# Side-chain changes in a minibinder against GSKIP

A phenylalanine flanked by two tyrosines marked this site on a GSKIP domain-containing protein from Pancrustacea. The binder was a three-helix miniprotein of 66 residues. All structures and binding outcomes here were estimated by computation, and none was measured.

Target sequence: MSCEEEKVLCKEQWRSEANAVIQDVSSGLLSAAVSEVLEITDGGIYINVSTLEGNKYCIELSPNGFAIVGNGFDVRDLKEKQYFETPYSLLDSLSPMYRENFYKQLSSKLEEVQKQRD

Starting binder: SEREKARRMTEILKDFARKMVKSKKKREFYISAFDEVLDLFENGEIDEREFQFLRKMIGEKAKEDL

Predicted structure:
Amino acid sequence: MSCEEEKVLCKEQWRSEANAVIQDVSSGLLSAAVSEVLEITDGGIYINVSTLEGNKYCIELSPNGFAIVGNGFDVRDLKEKQYFETPYSLLDSLSPMYRENFYKQLSSKLEEVQKQRD
Amino acid sequence: SEREKARRMTEILKDFARKMVKSKKKREFYISAFDEVLDLFENGEIDEREFQFLRKMIGEKAKEDL
């Protein structure tokens, strides 16, 4: 198992992981997309998000979890990182509208199930 | 069935806890609590009204702990 083979698999895995995250959180954001500027490495991948408030962030997904690395797309201008275990907890810390939208969707899903015919 | 609906609601609530409750200890507590209420309902120890009341109360407590 060579280091180079693991690097290739890690890059593909990071892109796949990032795409799954994006698909999962996009309904609570204006936009989310993998950075086309910041290079994918075996150590992680970068995701640009625009919150419902209109704020832009660059997020690092790595083995350490999720961290805000920039106050804008495609930038790593923050020197200190706070890591979150999940993308949801990170977005909750940045975006009150993300939290509120999540609760609305939760309530809607529960109501939909309760109204279903058997 | 009402049991099938309860199972689906319970999975939705557990997914909420996994995603939004930051403390690992509290997250595990809420997931366990939702499962326990479902078990009581499926075993016939509580009825559908009691199930809805308890899962709502647990859900509101989880929101306070975010």
């Amino acid at each position: 198992m060579s280091c180079e083979e693991e690097k290739v698999l890690c890059k593909e895995q990071w892109r796949s992981e990032a795409n799954a995250v994006i698909q999962d959180v996009s309904s609570g954001l204006l936009s989310a997309a993998v950075s086309e500027v910041l290079e994918i490495t075996d150590g992680g991948i970068y995701i640009n998000v625009s919150t419902l408030e209109g704020n832009k962030y660059c997020i690092e997904l790595s083995p350490n979890g999720f961290a805000i690395v920039g106050n804008g797309f495609d930038v790593r201008d923050l020197k200190e990182k706070q890591y979150f275990e999940t993308p949801y907890s990170l977005l909750d810390s940045l975006s009150p509208m993300y939290r509120e939208n999540f609760y609305k969707q939760l309530s809607s899903k529960l109501e939909e199930v309760q109204k279903q015919r058997d | 069935s009402e049991r099938e609906k309860a199972r689906r609601m319970t999975e939705i609530l557990k997914d909420f806890a996994r995603k939004m409750v930051k403390s690992k200890k509290k997250r595990e507590f809420y997931i366990s609590a939702f499962d326990e209420v479902l078990d009581l309902f499926e075993n016939g120890e509580i009825d559908e009204r009691e199930f809805q009341f308890l899962r709502k109360m647990i859900g509101e407590k989880a929101k306070e702990d975010l």

The phenylalanine was the target's F102, and the tyrosines were Y88 and Y103. From there, a helical surface ran through L106, L110 and V113 toward a polar tail, with binder helix 1 lying along it. At the other end were the target's acidic E85 and D92. Every change below was made to the binder, starting from the best design so far.

## M9S and R18Q

The calculation strongly disfavored M9S with R18Q, and gave no reliable pose. In helix 1, M9 had rested on the target's L110 and V113, while R18 only grazed its T86. Serine is short and polar, so lost hydrophobic cover was the likelier cause.

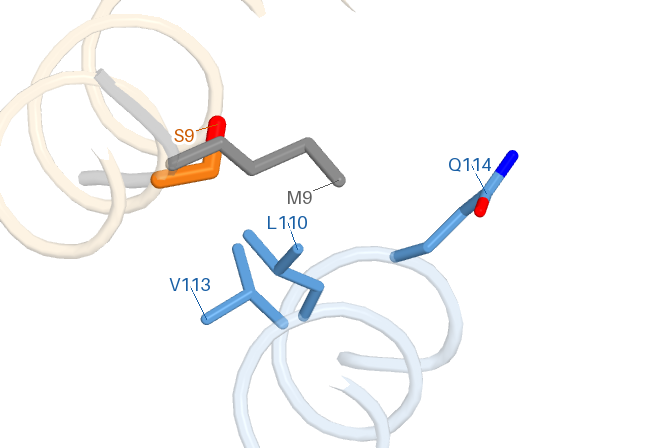
M9S overlaid on the earlier pose near L110, V113 and Q114, with the old side chain gray, the new one orange and target residues blue. These views use one predicted model apiece and draw its polar contacts as dashes; the description keeps to bonds found in a majority of the models.

## M9Q and M20Y

M9Q with M20Y made a much poorer predicted binder, with no dependable placement. Glutamine kept roughly the length of M9 but offered an amide to a nonpolar patch. M20, at the end of helix 1, had met the target's D92 and F102, where a rigid tyrosine may have fitted badly.

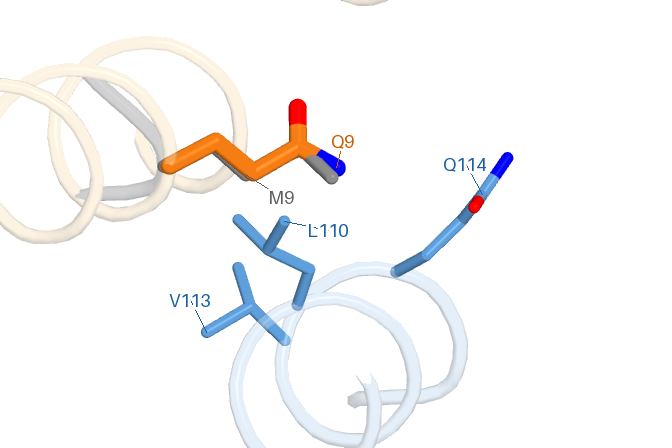
M9Q overlaid on the earlier pose beside target L110, V113 and Q114.

## M9Q and F16Q

Pairing M9Q with F16Q was predicted to be harmful, and the pose was uncertain. F16 in helix 1 had nestled against the target's F102, Y103 and L106. Both changes put polar groups on the hydrophobic face, although nothing in the contacts explained why this pair fared less badly than the previous one.

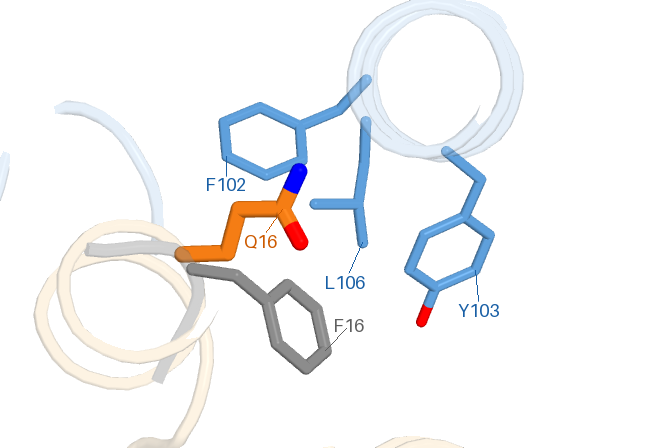
F16Q overlaid on the earlier pose with target F102, Y103 and L106.

## I12V and R55Q

I12V with R55Q was heavily disfavored by the calculation, leaving no trustworthy complex. I12 in helix 1 had leaned on the target's K109 and L110, and R55 in helix 3 had brushed L110 and Q114. Valine is just one carbon smaller, so either that fit was exacting or the arginine mattered more than its light contact suggested.

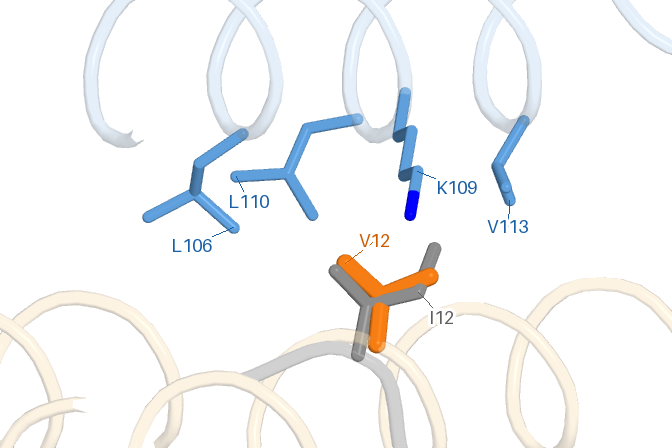
I12V beside target L106, K109, L110 and V113.

## R8E and V21I

R8E with V21I was predicted to be helpful, and this variant became the best design so far. In helix 1, glutamate kept the arginine's contact with target V113 but gave up its hydrogen bond to Q116. Neither residue at loop position 21 touched the target consistently, and binder K19 lost its salt bridge to target D24.

These contacts did not explain the gain. A negative charge may have suited the nearby target K109, or isoleucine may have steadied the binder, but neither change was tested alone.

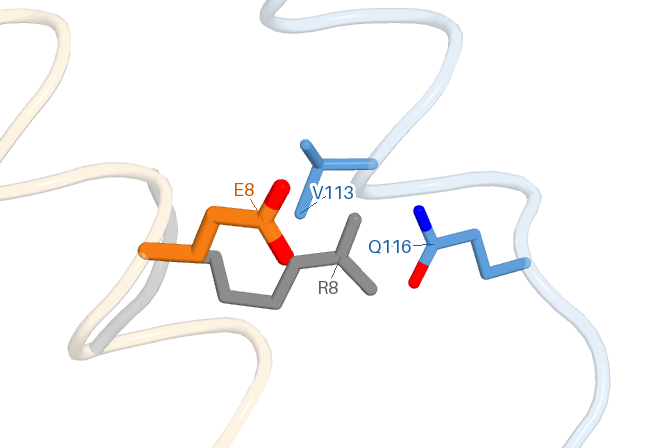
R8E with target V113 and Q116.

## E8Y and R27F

E8Y with R27F gave a far poorer predicted binder whose position was unresolved. Tyrosine put a large ring where E8 had touched target V113. Phenylalanine could not reproduce the salt bridge from R27, in helix 2, to target E85, a plausible source of the penalty.

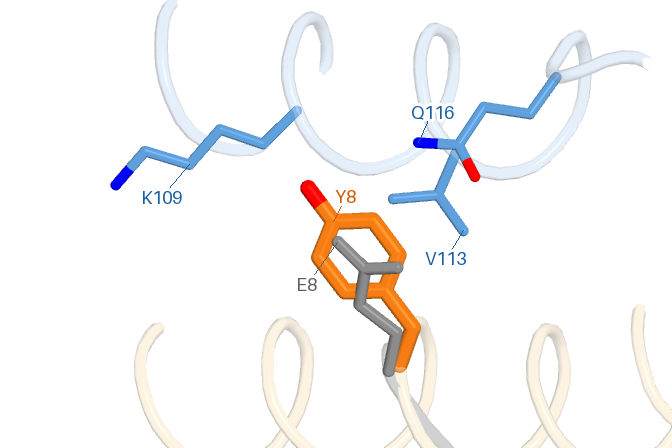
E8Y overlaid on the earlier pose near target K109, V113 and Q116.

## L13R and M20L

The combination of L13R and M20L was predicted to be very harmful, and no convincing pose emerged. L13 in helix 1 had contacted target L110, a poor partner for a charged group. M20 had lain against the target's Y88, D92 and F102, which branched leucine might follow less well than flexible methionine.

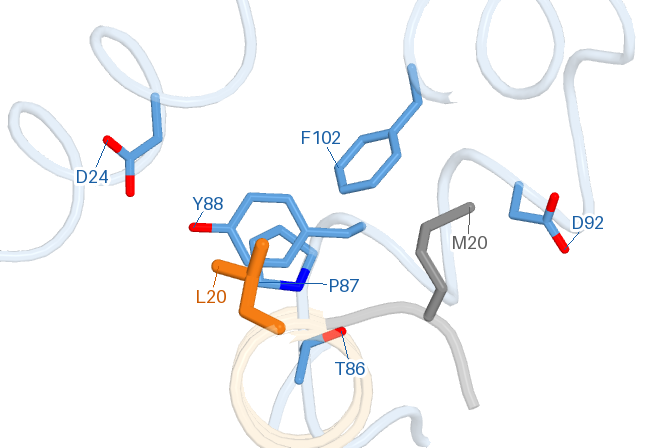
M20L overlaid on the earlier pose among target residues including Y88, D92 and F102.

## R27H and Q52H

R27H and Q52H together were sharply disfavored by the calculation, which could not place the binder with confidence. Q52 in helix 3 had only skimmed target Q114. The likelier loss was the bridge from R27 to target E85, since histidine is shorter than arginine and mostly uncharged.

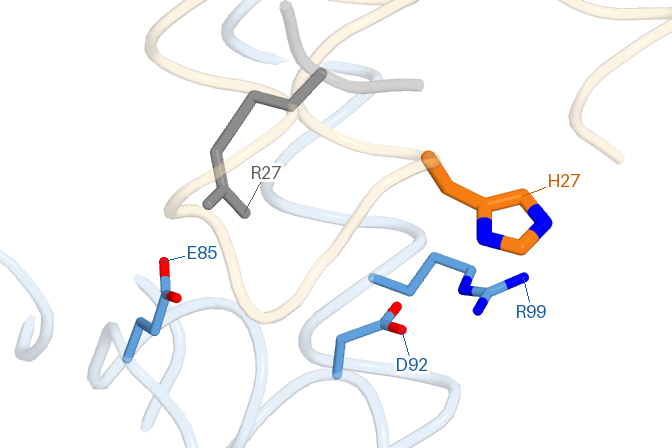
R27H overlaid on the earlier pose with target E85, D92 and R99.

## K5H and L66Y

With K5H and L66Y, the design was a much poorer predicted binder and lacked a reliable pose. K5, early in helix 1, had stretched across the target's V113 and Q116 and hydrogen-bonded to the Q116 backbone. Histidine probably lacked that reach, though tyrosine also added bulk where the terminal L66 had grazed target R99.

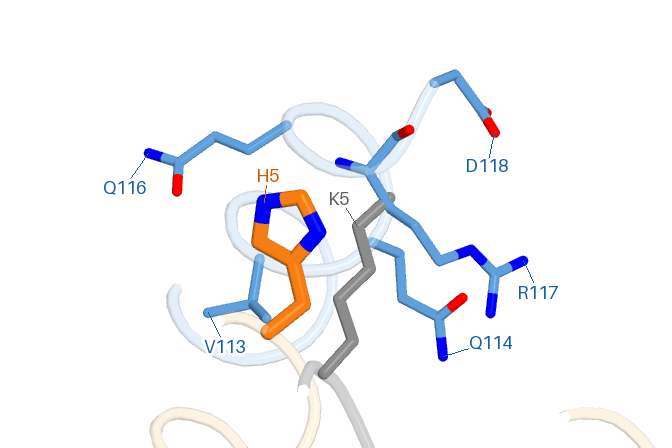
K5H beside target V113, Q114 and Q116 to D118.

## K5Q and M20L

K5Q with M20L was also predicted to be very harmful, with the binding arrangement left in doubt. Glutamine can donate a hydrogen bond, but is shorter than lysine and neutral. Because M20L again altered the contact with the target's aromatic residues, the penalty could not be assigned to position 5.

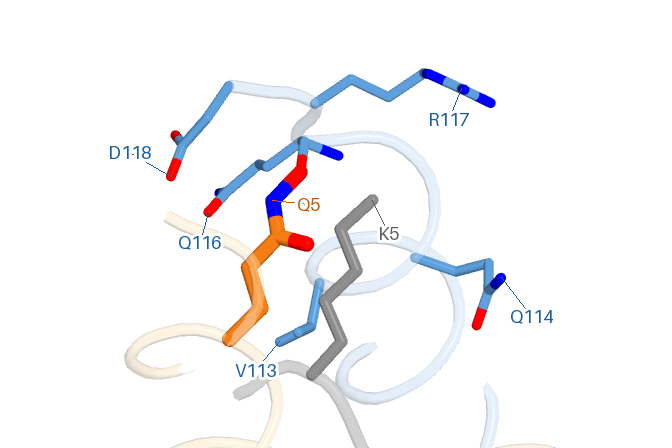
K5Q beside target V113, Q114 and Q116 to D118.

## K19W and R27I

The calculation strongly disfavored K19W with R27I and found no secure placement. K19 in helix 1 had lain along the target's Y88 and F102, with a backbone hydrogen bond to T86. Tryptophan may have crowded that space, while isoleucine removed the charge that had paired with target E85.

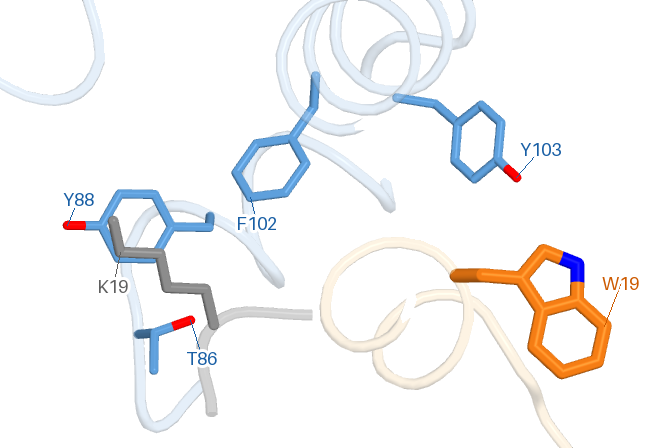
K19W overlaid on the earlier pose with target T86, Y88, F102 and Y103.

## E60S and K63R

E60S with K63R, both in helix 3, produced a far poorer predicted binder without a credible pose. E60 had made no lasting target contact, and K63 had rested on target Y103. The contacts offered little explanation, though serine could have weakened the helix.

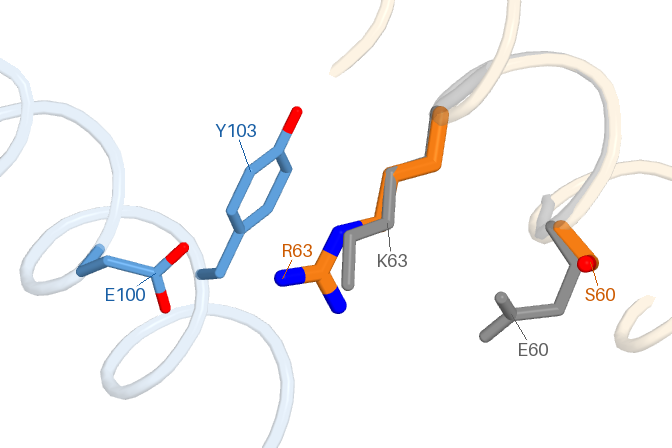
K63R and E60S near target E100 and Y103.

## K22G and K63R

K22G with K63R was predicted to be very harmful, though a pose was retained. R63 still met target Y103, as lysine had. In the loop after helix 1, K22 had touched target S89 and formed a salt bridge with D92, despite the like charge of R99 nearby. Glycine lost both contacts and merely brushed target E85, making it the more evident suspect.

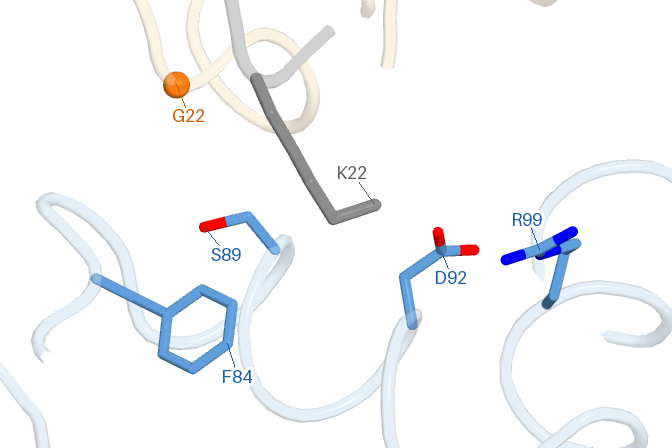
K22G with target F84, S89, D92 and R99.

## F16L and K19E

F16L and K19E were heavily disfavored as a pair, and the modelled complex was unreliable. Leucine removed the ring that had met the target's F102 and L106. Glutamate shortened the side chain lying along target Y88 and F102, and brought negative charge toward an already acidic region.

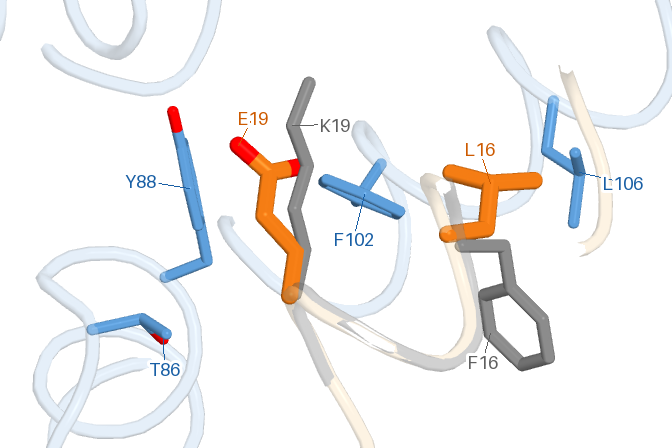
K19E and F16L overlaid on the earlier pose with target T86, Y88, F102 and L106.

## E60F and K63F

E60F with K63F was strongly favored by the calculation, and both changes were carried into the new best design so far. F63 kept the lysine's contact with target Y103 and also engaged R99. F60 lightly touched Y103, where glutamate had made no steady contact.

An aromatic ring suits both tyrosine and arginine neighbors, and removing lysine may have eased repulsion from R99. The contacts pointed toward F63, but its share of the gain was not isolated.

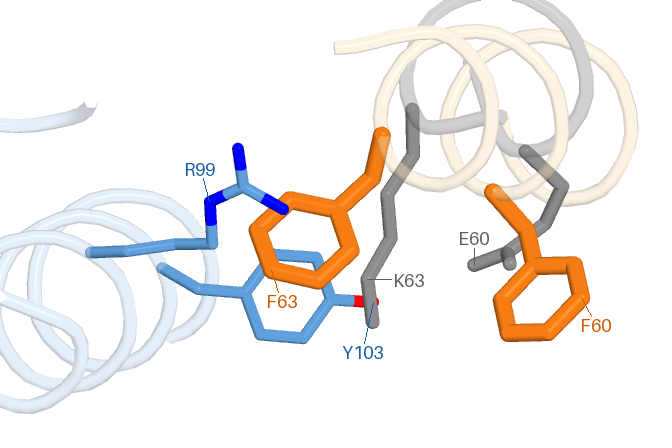
K63F and E60F against target R99 and Y103.

## L13Y and F63D

Combining L13Y with F63D made a much poorer predicted binder, with no well-defined pose. Aspartate might have attracted target R99, but could not supply the flat surface that F63 had presented to R99 and Y103. Tyrosine may also have been too large where L13 had met target L110.

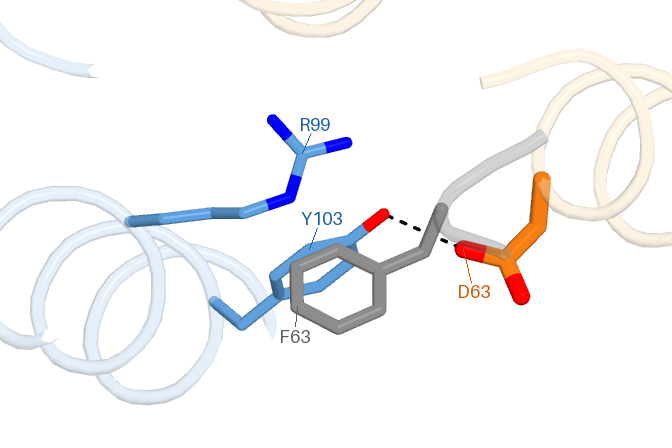
F63D beside target R99 and Y103.

## I12W and F16H

I12W with F16H was predicted to do great harm, and the binder could not be placed reliably. Tryptophan added considerable bulk against the target's K109 and L110. Histidine kept a ring next to its F102 and L106, but a smaller, more polar one. Either could have unseated helix 1.

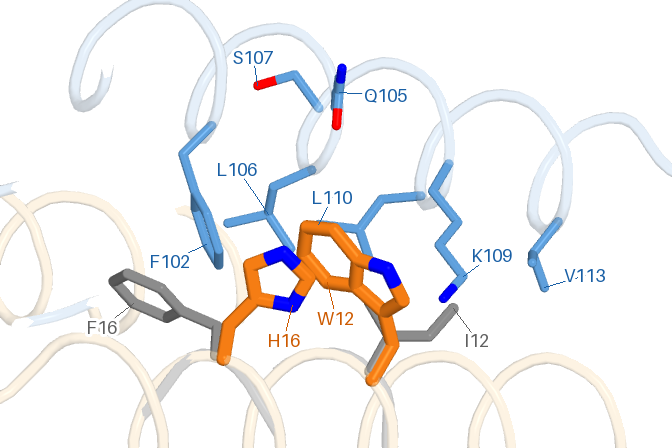
I12W and F16H overlaid on the earlier pose among target residues including F102, L106, K109 and L110.

## E8D and F16L

The calculation strongly disfavored E8D with F16L, again leaving the pose uncertain. Aspartate preserved the charge but had less reach toward target V113. Leucine stayed hydrophobic but probably covered target F102 and L106 less fully. Conservative chemistry was not enough for this pair.

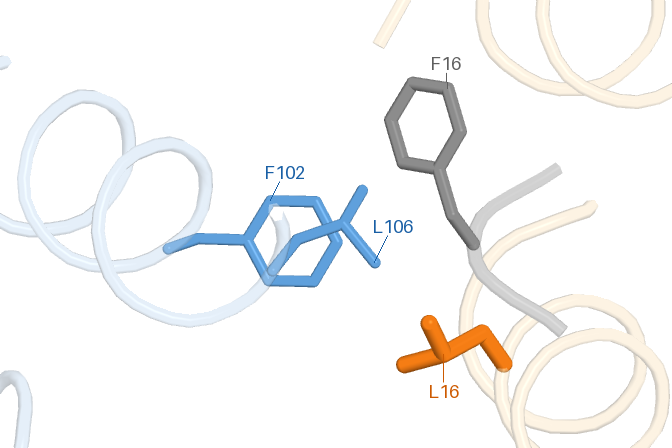
F16L with target F102 and L106.

## E8Y and R55Q

E8Y with R55Q was predicted to be harmful, although the pose survived. Y8 touched target V113 just as glutamate had, so a ring could be accommodated there. R55 had by now settled against target L110, and glutamine lost that contact. Elsewhere, binder K56 gained a hydrogen bond to target Q114, while K5 stopped packing against Q116. The new bond apparently did not offset the losses.

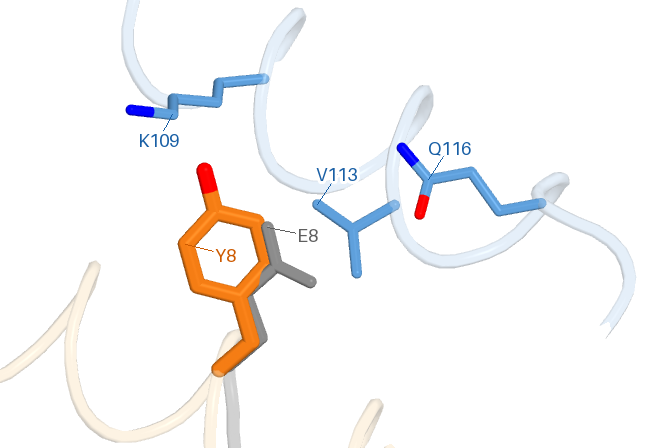
E8Y near target K109, V113 and Q116.

## The resulting design

The best design overall carried R8E, V21I, E60F and K63F. It was a far better predicted binder than the start, with a confidently modelled interface.

Final binder: SEREKAREMTEILKDFARKMIKSKKKREFYISAFDEVLDLFENGEIDEREFQFLRKMIGFKAFEDL

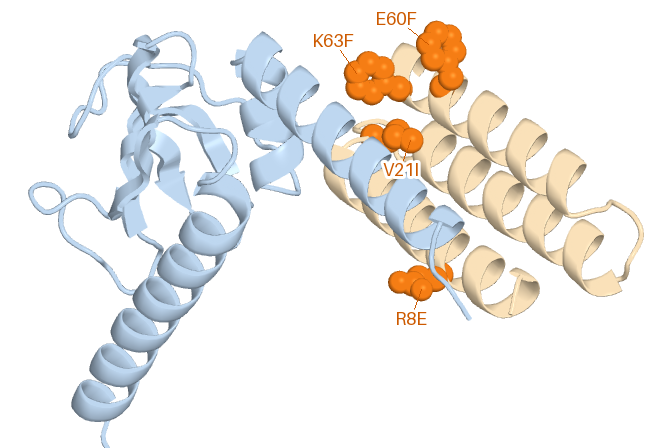
The final complex, with the target pale blue, the binder pale orange and the side chains that differ from the start as orange spheres.

## What the target wants

The predictions favored a continuous hydrophobic face on binder helix 1: M9, I12 and L13 against the target's L110 region, F16 against its F102 and L106, and flexible M20 against its Y88 and F102. On helix 3, they favored phenylalanines at 60 and 63, with F63 covering the target's R99 and Y103.

Long, positive side chains suited the edges. Binder K22 and R27 paired with target D92 and E85, respectively, while K19 lay along target Y88, K5 reached the Q116 backbone and R55 rested on L110. Glutamate at binder position 8 was favored in company with I21, for reasons that remained unclear.

The calculations argued against making the helix 1 face polar, shrinking or enlarging its side chains, and replacing the basic residues at the edges. Since every variant carried two changes, these preferences were better supported as a pattern than at any single position.